The target is a head-tail adaptor protein from Caldilinea sp., or possibly one domain of it. The site is a patchwork surface, with a strand-and-loop segment carrying an arginine in one part, and a short helix and further strands in another. The binder is an antibody Fv.

Target sequence: MASSVVGKNQAATAFNKVWRMLGKPTLSIVVPISEWVLPTGVNYSRHYDQFVDENGVAVNVDWASQPSLSSPFLTRQAPRSVRLQLPGQSTVNEMTVVLPWSSIAQERIAAAWGVNINGQIYRVRSWECQPAGVDDPASIAVQLAEENR

Starting Fv: VH: DVQLQESGPSLVKPSQTLSLTCSVTGDAVNPNEWSWIRKFPGNRLEYMGYVFGKKLADYNPSLKSRISITRDTSKNQYYLDLNSVTTEDTATYYCANLERFYWGQGTLVTVSA VL: DIVLTQSPATLSVTPGNSVSLSCRASQSVRQYLHWYQQKSHESPRLLIKYAKIRSSGIPSRFRGRGRGTRFRLSINSVETEDFGMYFCQQSGRQQYTFGGGTKLEIK

Predicted structure:
């Protein structure tokens, strides 16, 4: 569709213009745990969602030292807190970010352990290519939620 | 690339232990977890469990009293032991790494008297 | 354990027509739902990973969608090589589980 190619180029140009004006903000897409570099003798337990040593004892592993993909981004919505909490629930910040599309970025978002923005980890809640249903989208819209403890 | 190959007996008698070996070739040793899956007659797949440390493993609760999955990283092998088999354990057994989506070719094990 | 319910159990189709297969999870698995094709005497072949990403070498007529508990695999313009078993598999919870499968057969 000729109009879709023109629309993609216009969207990319518009994205880059705003992105440069805002100081070229970037985020990091942290690889899935299967690709983490773990200390000797440390393994990941899927059952308990935690890292353990050879005796099964919990070990902390720093996500900040793990491989990631850097990407430009723009925010569509500022983070917002959940207004009401059930007993025992924490406040959750959510936001939507937009990334330039590439097949690598799409795959990394789909498999991501988390997304780091300025030291804060967010989980990918959902994502959608824009426009949807085409082979060469212009961007990826990603709904992010702050990590629950 | 990575290849996984199952080996072991194709016929096991009831009440015996079914023992299989998965040999991994092509890539270096380090997928963090190594799995066993089986396919029953009638095309039902069952995830049996995985090993993720030298002796650390998680098993399907339906099998946990009679299954053991272990590995030997020096040989690039991991193993399935299924105790006290019955004819209901007749299936094609696969070793796999489902983090990277690698599958072995499968080996049919028949349990019959 | 997470139960994955696939429907229909059997789907008869004339080549050239399009189909949609369903997989429903008993609890949310977020995007961690994968689709495999398995032909007789072969190992499962990964078609779609993470609900929507085609595996390398998979034709564009295969498309995945869904998140959470409801997932679908679409095959546009079914070809003769597409007949066989289709399984969904989740990697979002504890022990991975498989759906019961959908047999795609020639009408």
């Amino acid at each position: 569709m000729a109009s879709s190619v023109v629309g993609k180029n216009q969207a990319a140009t518009a994205f880059n213009k705003v992105w440069r004006m805002l100081g070229k903000p970037t985020l990091s897409i942290v690889v899935p745990i299967s690709e983490w570099v773990l200390p000797t003798g440390v393994n990941y337990s899927r059952h308990y969602d935690q890292f353990v040593d050879e005796n099964g004892v919990a070990v902390n592993v720093d996500w900040a030292s793990q491989p990631s993909l850097s990407s430009p981004f723009l925010t569509r919505q500022a983070p917002r807190s959940v207004r009401l909490q059930l007993p025992g629930q924490s406040t959750v910040n959510e936001m939507t970010v937009v990334l330039p599309w590439s097949s690598i970025a799409q795959e990394r978002i789909a498999a991501a352990w988390g997304v780091n923005i300025n030291g804060q980890i967010y989980r990918v809640r959902s994502w959608e290519c824009q426009p949807a249903g085409v082979d060469d989208p212009a961007s990826i819209a990603v709904q992010l939620a702050e990590e629950n403890r | 690339d990575v290849q996984l190959q199952e080996s072991g007996p194709s016929l096991v008698k009831p009440s015996q232990t079914l023992s299989l070996t998965c040999s991994v070739t092509g890539d270096a040793v380090n997928p963090n977890e190594w799995s066993w899956i089986r396919k029953f007659p009638g095309n039902r797949l069952e995830y049996m469990g995985y090993v993720f440390g030298k002796k650390l493993a998680d098993y399907n609760p339906s099998l946990k009293s009679r299954i053991s999955i272990t590995r030997d990283t020096s040989k690039n092998q991991y193993y399935l032991d299924l105790n006290s088999v019955t004819t209901e354990d007749t299936a094609t057994y696969y070793c796999a790494n489902l983090e990277r989506f690698y599958w072995g070719q499968g080996t049919l094990v028949t349990v019959s008297a | 354990d997470i139960v994955l319910t696939q429907s229909p159990a059997t789907l008869s189709v004339t080549p050239g027509n399009s189909v949609s297969l369903s997989c429903r999870a008993s609890q949310s698995v977020r995007q961690y739902l994968h689709w495999y094709q398995q032909k007789s005497h072969e190992s499962p072949r990964l078609l779609i990973k993470y609900a929507k990403i085609r595996s390398s070498g998979i034709p564009s007529r295969f498309r995945g969608r869904g998140r959470g508990t409801r997932f679908r695999l679409s095959i546009n313009s079914v070809e003769t090589e597409d007949f066989g078993m289709y399984f969904c598999q989740q990697s979002g919870r504890q022990q991975y589980t498989f759906g019961g499968g959908t047999k795609l057969e020639i009408k």

Numbering runs sequentially along each chain, without an antibody scheme. Binder residues are marked VH or VL, and unmarked residues are the target's. All structures and changes in binding here were predicted, and none was measured.

In the starting model, Arg46 formed a salt bridge with VH Glu33 and lay against VH Tyr50 and VL Tyr96. Over at the helix, VL Tyr50 covered Ala110 and Ala111, while VL Lys49 paired with Glu107.

## VH Pro31→Lys/Phe52→Leu

The VH Pro31→Lys/Phe52→Leu double mutation boosted predicted affinity for the target. In CDR-H2, VH Phe52 had rested on Asn43 and Ser45. Leucine kept those contacts, reached Val52 and hydrogen-bonded to Asn43 through its backbone. Nearby, VH Tyr50 gained a bond to the Tyr44 backbone, and VH Asp58 to Ser45 and the Arg46 backbone.

In CDR-H1, the proline had made no lasting contact, and lysine only grazed Asn43. The smaller leucine may have let CDR-H2 settle closer, though losing the proline could also have helped. Both mutations were carried forward.

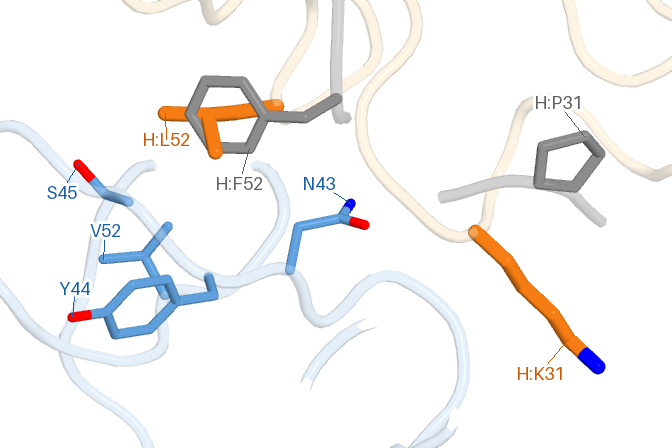
VH Pro31→Lys/Phe52→Leu beside Asn43, Tyr44, Ser45 and Val52, with old side chains gray, new ones orange and target residues blue. These views use one predicted model apiece and draw its polar contacts as dashes; the description keeps to bonds found in a majority of the models.

## VH Asp58→Tyr

With VH Asp58→Tyr included, the binder was predicted to underperform the best design so far. This CDR-H2 aspartate had hydrogen-bonded to Ser45 and the backbone of Arg46 and His47, whereas tyrosine simply leaned on His47. The loop picked up packing against Glu54 and Gly56, but VH Tyr50 and VH Leu52 lost hydrogen bonds. A compact carboxylate probably suits this cluster of hydroxyl and amide donors better than a bulky ring does. The aspartate stayed.

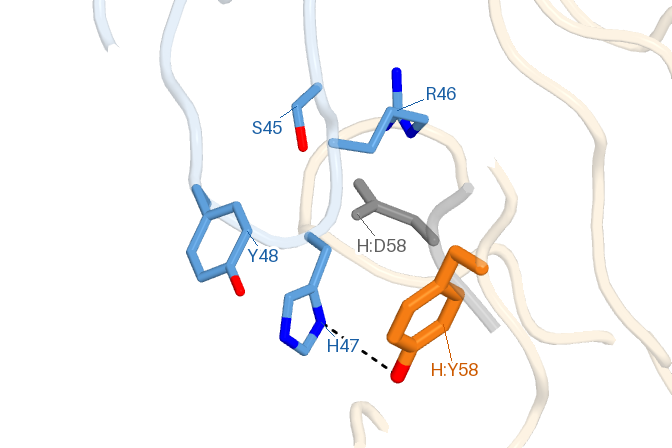
VH Asp58→Tyr beside Ser45, Arg46, His47 and Tyr48.

## VL Tyr50→Arg

Incorporating VL Tyr50→Arg sharply reduced predicted affinity. The CDR-L2 tyrosine had lain across Ala110 and Ala111. The mutant could not be placed reliably on the target, so there were no new contacts to interpret. Presumably the small nonpolar patch suits a ring and offers nothing to compensate for burying a charge. The mutation was dropped.

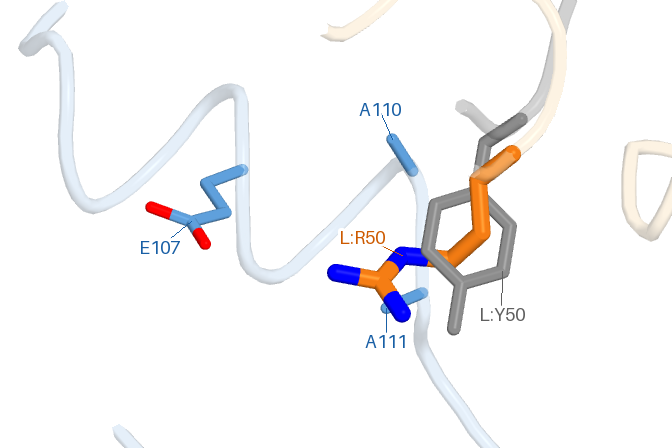
VL Tyr50→Arg with Glu107, Ala110 and Ala111.

## VL Gln94→Ser

When it came to VL Gln94→Ser, modelled binding got better. The CDR-L3 glutamine had hydrogen-bonded to Arg46 through its backbone, and serine kept that bond while also packing against the arginine. VH Tyr47 lost its bond to Arg46, but VL Arg30 now bonded to the Val124 backbone and lay along Arg125. The shorter side chain may have allowed VL to seat more snugly. This mutant became the best design so far.

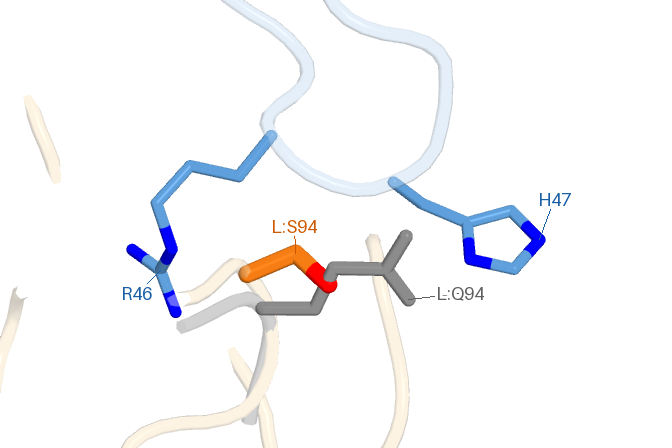
VL Gln94→Ser next to Arg46 and His47.

## VH Asn30→Asp/Leu52→Gln

In the VH Asn30→Asp/Leu52→Gln mutant, the computed interaction was weakened. Both original residues had made backbone hydrogen bonds to Asn43. The CDR-H1 aspartate fell out of regular contact, while glutamine stayed against Asn43 but bonded to the Tyr44 backbone instead. Despite some new contacts nearby, VH Tyr50, VH Lys54 and VH Asp58 all lost hydrogen bonds. That suggests a poorer fit along the strand, for which either mutation could be responsible. Neither was kept.

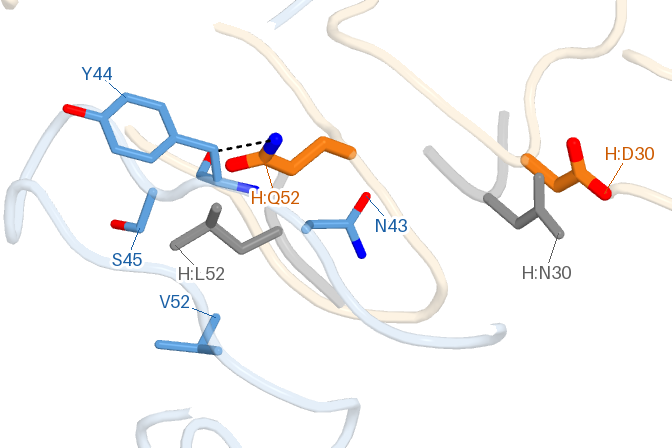
VH Asn30→Asp/Leu52→Gln with Asn43, Tyr44, Ser45 and Val52.

## VH Tyr50→Gln

The VH Tyr50→Gln mutation severely compromised predicted affinity. This CDR-H2 tyrosine had both pressed against Arg46 and hydrogen-bonded to its backbone, and glutamine hardly reached it. VH Leu52 also lost its bond to Asn43, and Glu54 traded its bonds with VH Lys54 and VH Arg71 for a salt bridge with VH Lys55. An aromatic face is a good partner for arginine, and a flexible amide apparently could not stand in for it. The tyrosine was retained.

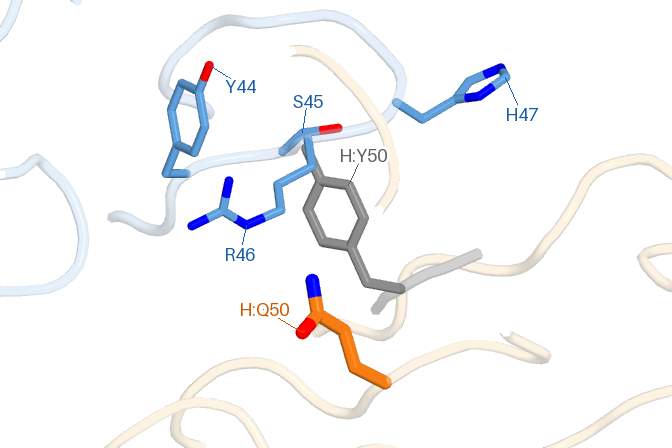
VH Tyr50→Gln beside Tyr44, Ser45, Arg46 and His47.

## VL Arg30→Lys/Tyr96→Arg

As long as it carried VL Arg30→Lys/Tyr96→Arg, the binder was expected to fall far behind the best design so far. In CDR-L1, lysine failed to maintain the arginine's contacts with Val124 and Arg125, despite having the same charge. In CDR-L3, VL Arg96 still lay against Arg46, as tyrosine had, but now brought positive charge close to it, and VH Tyr50 lost its hold there. Repulsion is a plausible cause, though inseparable from the CDR-L1 loss. The pair was discarded.

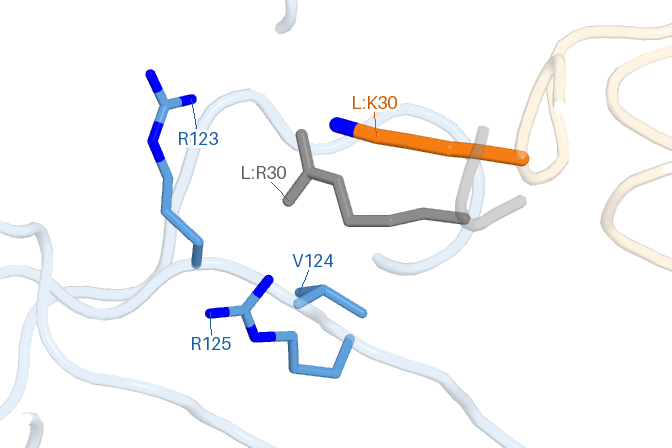
VL Arg30→Lys near Arg123, Val124 and Arg125.

## VL Ser94→Pro

Incorporating VL Ser94→Pro greatly reduced computed affinity. The local contacts do not explain this, since proline kept the backbone bond and packing with Arg46 and even added His47. Further away, VH Asp58 lost its bond to the Arg46 backbone, and CDR-L1 lost packing on Val124 and Arg125. Proline's constrained backbone may have altered how the whole Fv sat. Serine remained.

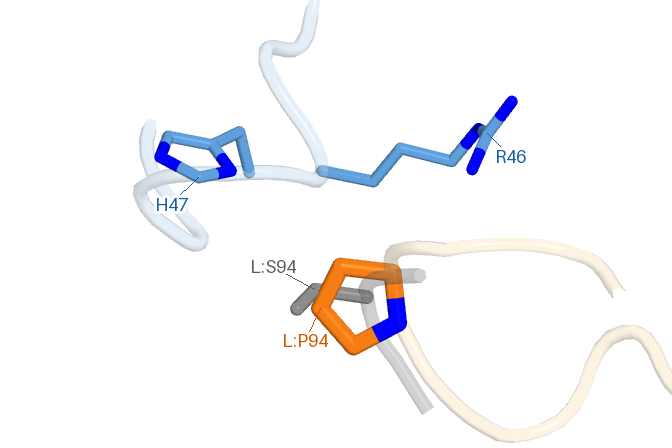
VL Ser94→Pro next to Arg46 and His47.

## VL Ser94→Thr/Tyr96→Pro

As for VL Ser94→Thr/Tyr96→Pro, predicted binding got much worse. Serine and tyrosine had both lain against Arg46, with serine adding its backbone bond, but their replacements only brushed it. Bonds to Glu54 and Val124 disappeared as well. Together the mutations seem to have dismantled the CDR-L3 wall around the arginine, and they were not carried forward.

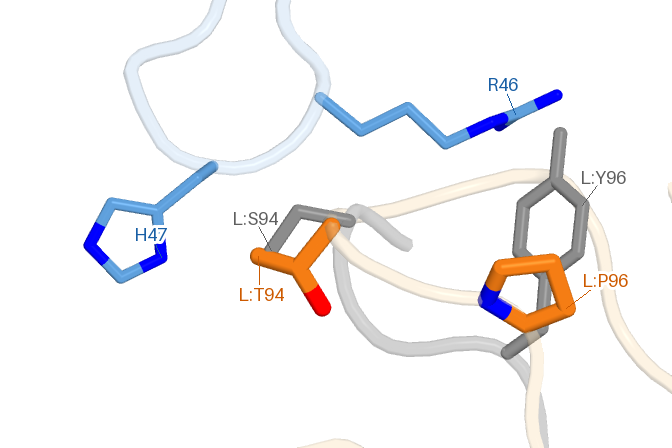
VL Ser94→Thr/Tyr96→Pro with Arg46 and His47.

## VH Asn32→Gly/VL Ser94→Thr

In the VH Asn32→Gly/VL Ser94→Thr mutant, the modelled interaction was greatly weakened. Glycine preserved the CDR-H1 backbone bond to Asn43. Threonine preserved the one to Arg46, but its packing moved to His47. Meanwhile VH Tyr50, VH Leu52 and VH Lys54 lost hydrogen bonds, although the lysine gained a salt bridge with Glu54. Either threonine's branching or glycine's flexibility might have unsettled the fit, and both were left behind.

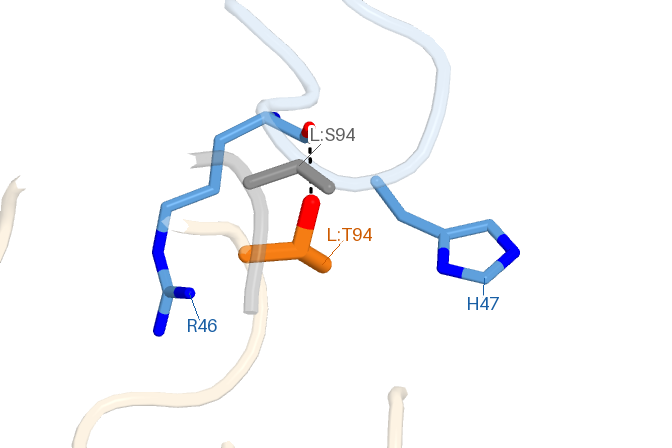
VL Ser94→Thr beside Arg46 and His47.

## VL Lys52→Gln/Arg93→Gly

The VL Lys52→Gln/Arg93→Gly double mutation raised predicted affinity. In CDR-L2, glutamine stayed against Trp127 but gave up the lysine's bond to its backbone. VL Gln31 took over that role and packed against Trp127, leaving Ala110 and Val124. VL Tyr32 lost a bond to Ala112, while VL Arg54 gained a salt bridge with Asp135. In CDR-L3, arginine and glycine alike scarcely met Arg46.

The benefit may have come from this rearrangement, or from shedding positive charge near a site bearing Arg46 and Arg125. The pair went forward together in the best design so far.

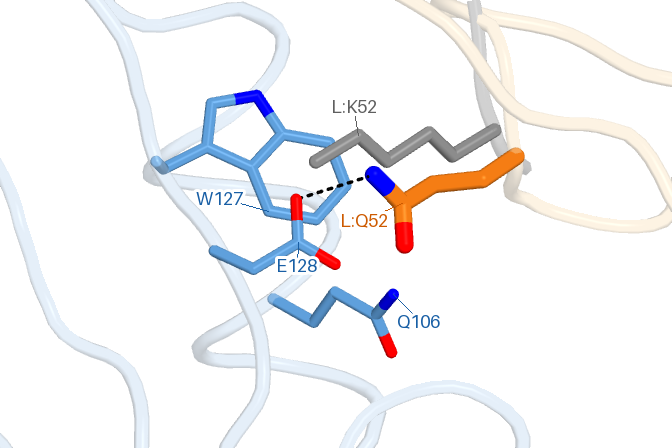
VL Lys52→Gln near Gln106, Trp127 and Glu128.

## VL Arg30→Pro/Tyr50→Ile

With VL Arg30→Pro/Tyr50→Ile included, the binder was predicted to underperform the best design so far by a wide margin. Proline lost the arginine's bond to the Val124 backbone and its contact with Arg125. Isoleucine still covered Ala110 and Ala111, though perhaps less well than a flat ring. New VH contacts with Asn43, Arg46 and His47 evidently did not compensate. The visible loss was in CDR-L1, but that does not clear the isoleucine, and neither mutation was kept.

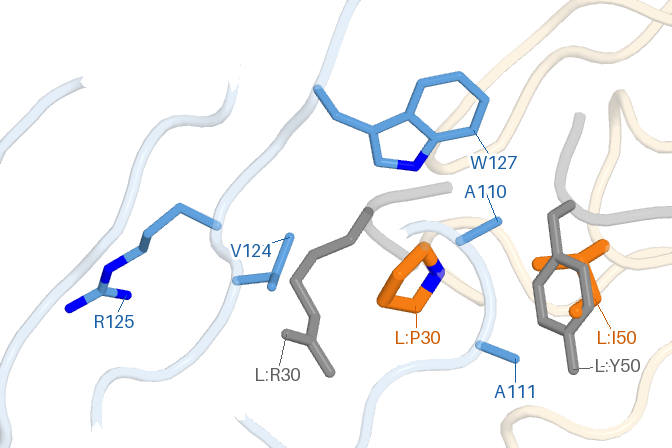
VL Arg30→Pro/Tyr50→Ile with Ala110, Ala111, Val124, Arg125 and Trp127.

## VH Tyr50→Gly/Leu56→Arg

Incorporating VH Tyr50→Gly/Leu56→Arg reduced expected affinity. Glycine removed the tyrosine's packing and hydrogen bond at Arg46, and VH Leu52 no longer packed against Asn43 and Ser45. VH Leu56 had only skimmed the stretch from Val52 to Gly56, whereas arginine settled on Val52. That contact, with new ones from VH Asn32 to Ser34 and VH Tyr47 to Arg46, may have cushioned the loss of the ring. The mutant was set aside.

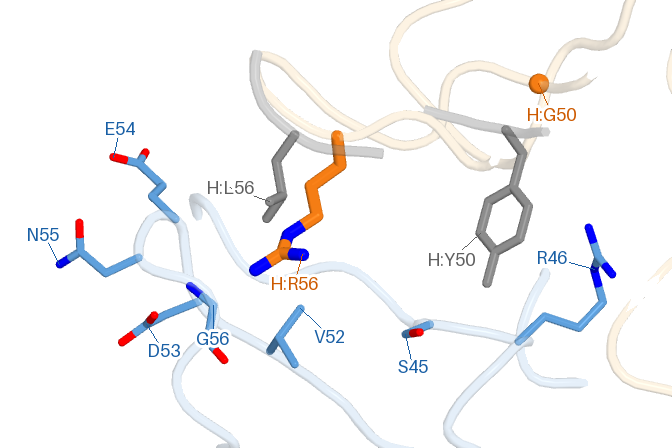
VH Tyr50→Gly/Leu56→Arg with Ser45, Arg46 and the stretch from Val52 to Gly56.

## VH Lys54→Arg/VL Ile53→Phe

When it came to VH Lys54→Arg/VL Ile53→Phe, computed binding got much worse. The CDR-H2 arginine made the same backbone bond to Glu54 as lysine had. In CDR-L2, isoleucine had nestled among Gln106, Glu107 and Trp127, but phenylalanine retained only Glu107. VL Arg54 also lost Asp135, and VL Arg67 its bond to Ser126. This points to a ring too large for the niche, although that mutation was not tested alone. Both were dropped.

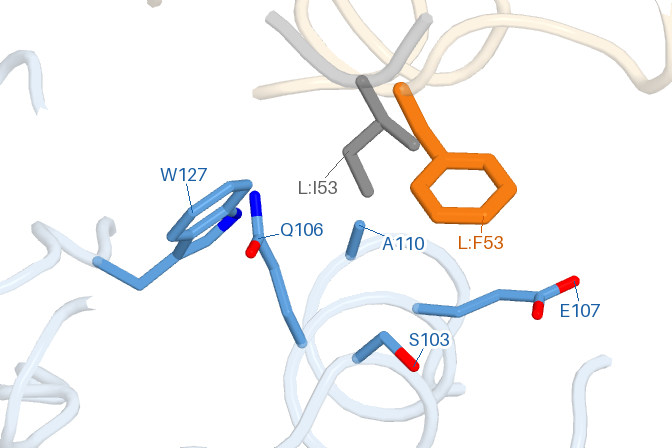
VL Ile53→Phe with Gln106, Glu107, Ala110 and Trp127.

## VH Tyr50→Gly/VL Tyr50→Arg

In the VH Tyr50→Gly/VL Tyr50→Arg mutant, the predicted interaction was drastically weakened. The rings that had met Arg46 and the Ala110–Ala111 patch were both gone, and no dependable model of the complex emerged. The VL mutation had done as much alone, so little could be learned about the glycine. Both tyrosines stayed.

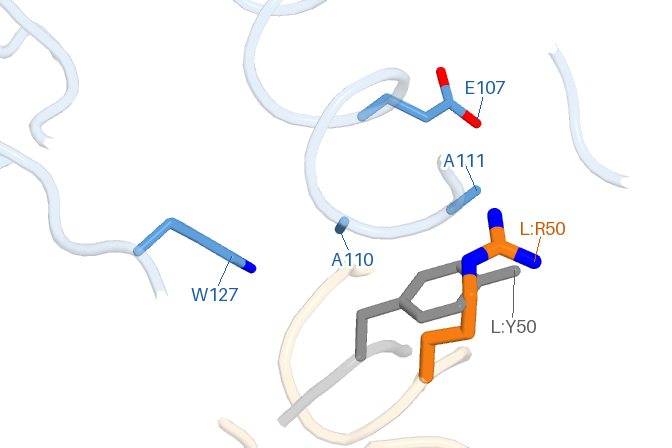
VL Tyr50→Arg with Glu107, Ala110, Ala111 and Trp127.

## VL Lys49→Glu/Tyr96→Asp

The VL Lys49→Glu/Tyr96→Asp double mutation badly compromised modelled affinity. Reversing the framework lysine's charge broke its salt bridge with Glu107. Aspartate did form a salt bridge with Arg46, in place of the tyrosine's packing and hydrogen bond, but the Fv shifted, VH Tyr50 came off Arg46 and VH Leu52 lost its bond to Asn43. The new charge pair apparently could not repay those combined losses, and the mutant was rejected.

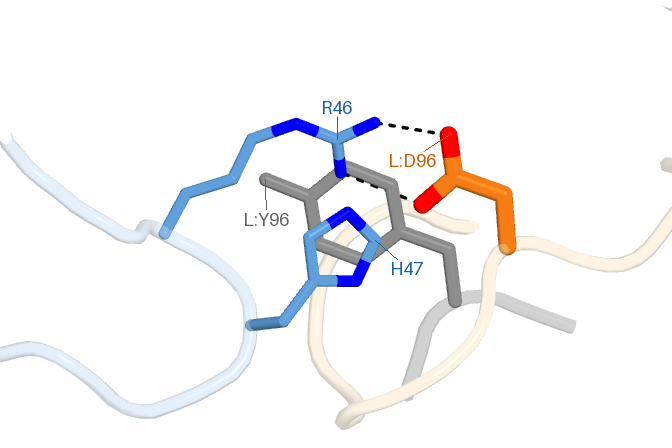
VL Tyr96→Asp next to Arg46 and His47.

## VL Gly93→Asp

With VL Gly93→Asp included, the binder was predicted to track the best design so far closely. Aspartate, like glycine and arginine before it, made only glancing contact with Arg46. This CDR-L3 side chain probably lies too far out for a negative charge to be useful. With nothing gained, glycine was kept.

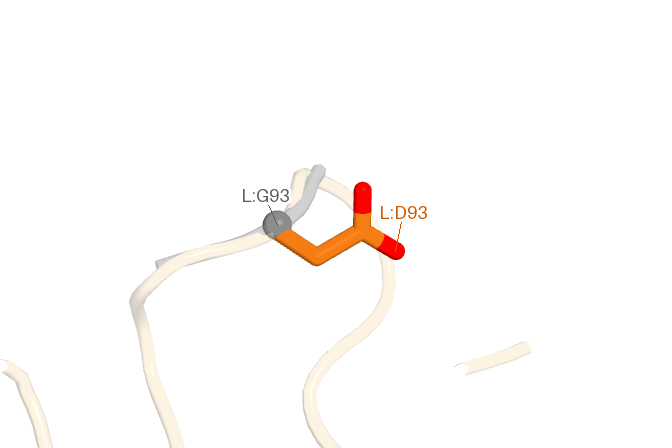
VL Gly93→Asp, with no target residue near enough to be drawn.

## What the target favors

The best design overall carried VH Pro31→Lys/Phe52→Leu and VL Lys52→Gln/Arg93→Gly/Gln94→Ser. It was predicted to bind far better than the starting Fv, with a confidently modelled interface.

Final Fv: VH: DVQLQESGPSLVKPSQTLSLTCSVTGDAVNKNEWSWIRKFPGNRLEYMGYVLGKKLADYNPSLKSRISITRDTSKNQYYLDLNSVTTEDTATYYCANLERFYWGQGTLVTVSA VL: DIVLTQSPATLSVTPGNSVSLSCRASQSVRQYLHWYQQKSHESPRLLIKYAQIRSSGIPSRFRGRGRGTRFRLSINSVETEDFGMYFCQQSGGSQYTFGGGTKLEIK

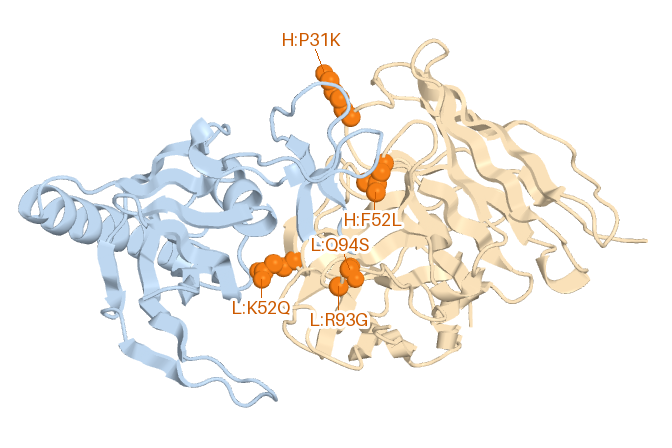
The whole final complex, with the target pale blue, the binder pale orange and side chains that differ from the start as orange spheres.

The predictions favor enclosing Arg46 with an acid at VH Glu33, aromatic rings at VH Tyr50 and VL Tyr96, and a small, unbranched residue at VL Ser94. Along the adjoining strand, they favor VH Leu52 against Asn43 and Ser45, and the short carboxylate of VH Asp58 bonding to Ser45 and the backbone beyond it. VH Lys54 and VH Arg71 hold Glu54.

On the other half of the site, they favor VL Tyr50 over the helix alanines, a compact aliphatic VL Ile53 beside Trp127, and a positive VL Lys49 opposite Glu107. VL Arg30 and VL Gln31 supply hydrogen bonds at Val124 and Trp127, and VL Arg54 and VL Arg63 pair with Asp135. The evidence is cleanest for VH Tyr50, VH Asp58, VL Tyr50 and VL Ser94, each tested alone, while the rest is inferred from paired mutations or contacts.

The predictions argue against stripping out those interface tyrosines, pressing positive charge against Arg46, putting proline into the contacting part of CDR-L3, or replacing VH Asp58 or VL Ile53 with bulky rings. They favor modest changes around the main contacts that leave the hydrogen bonds from Asn43 to His47 largely intact.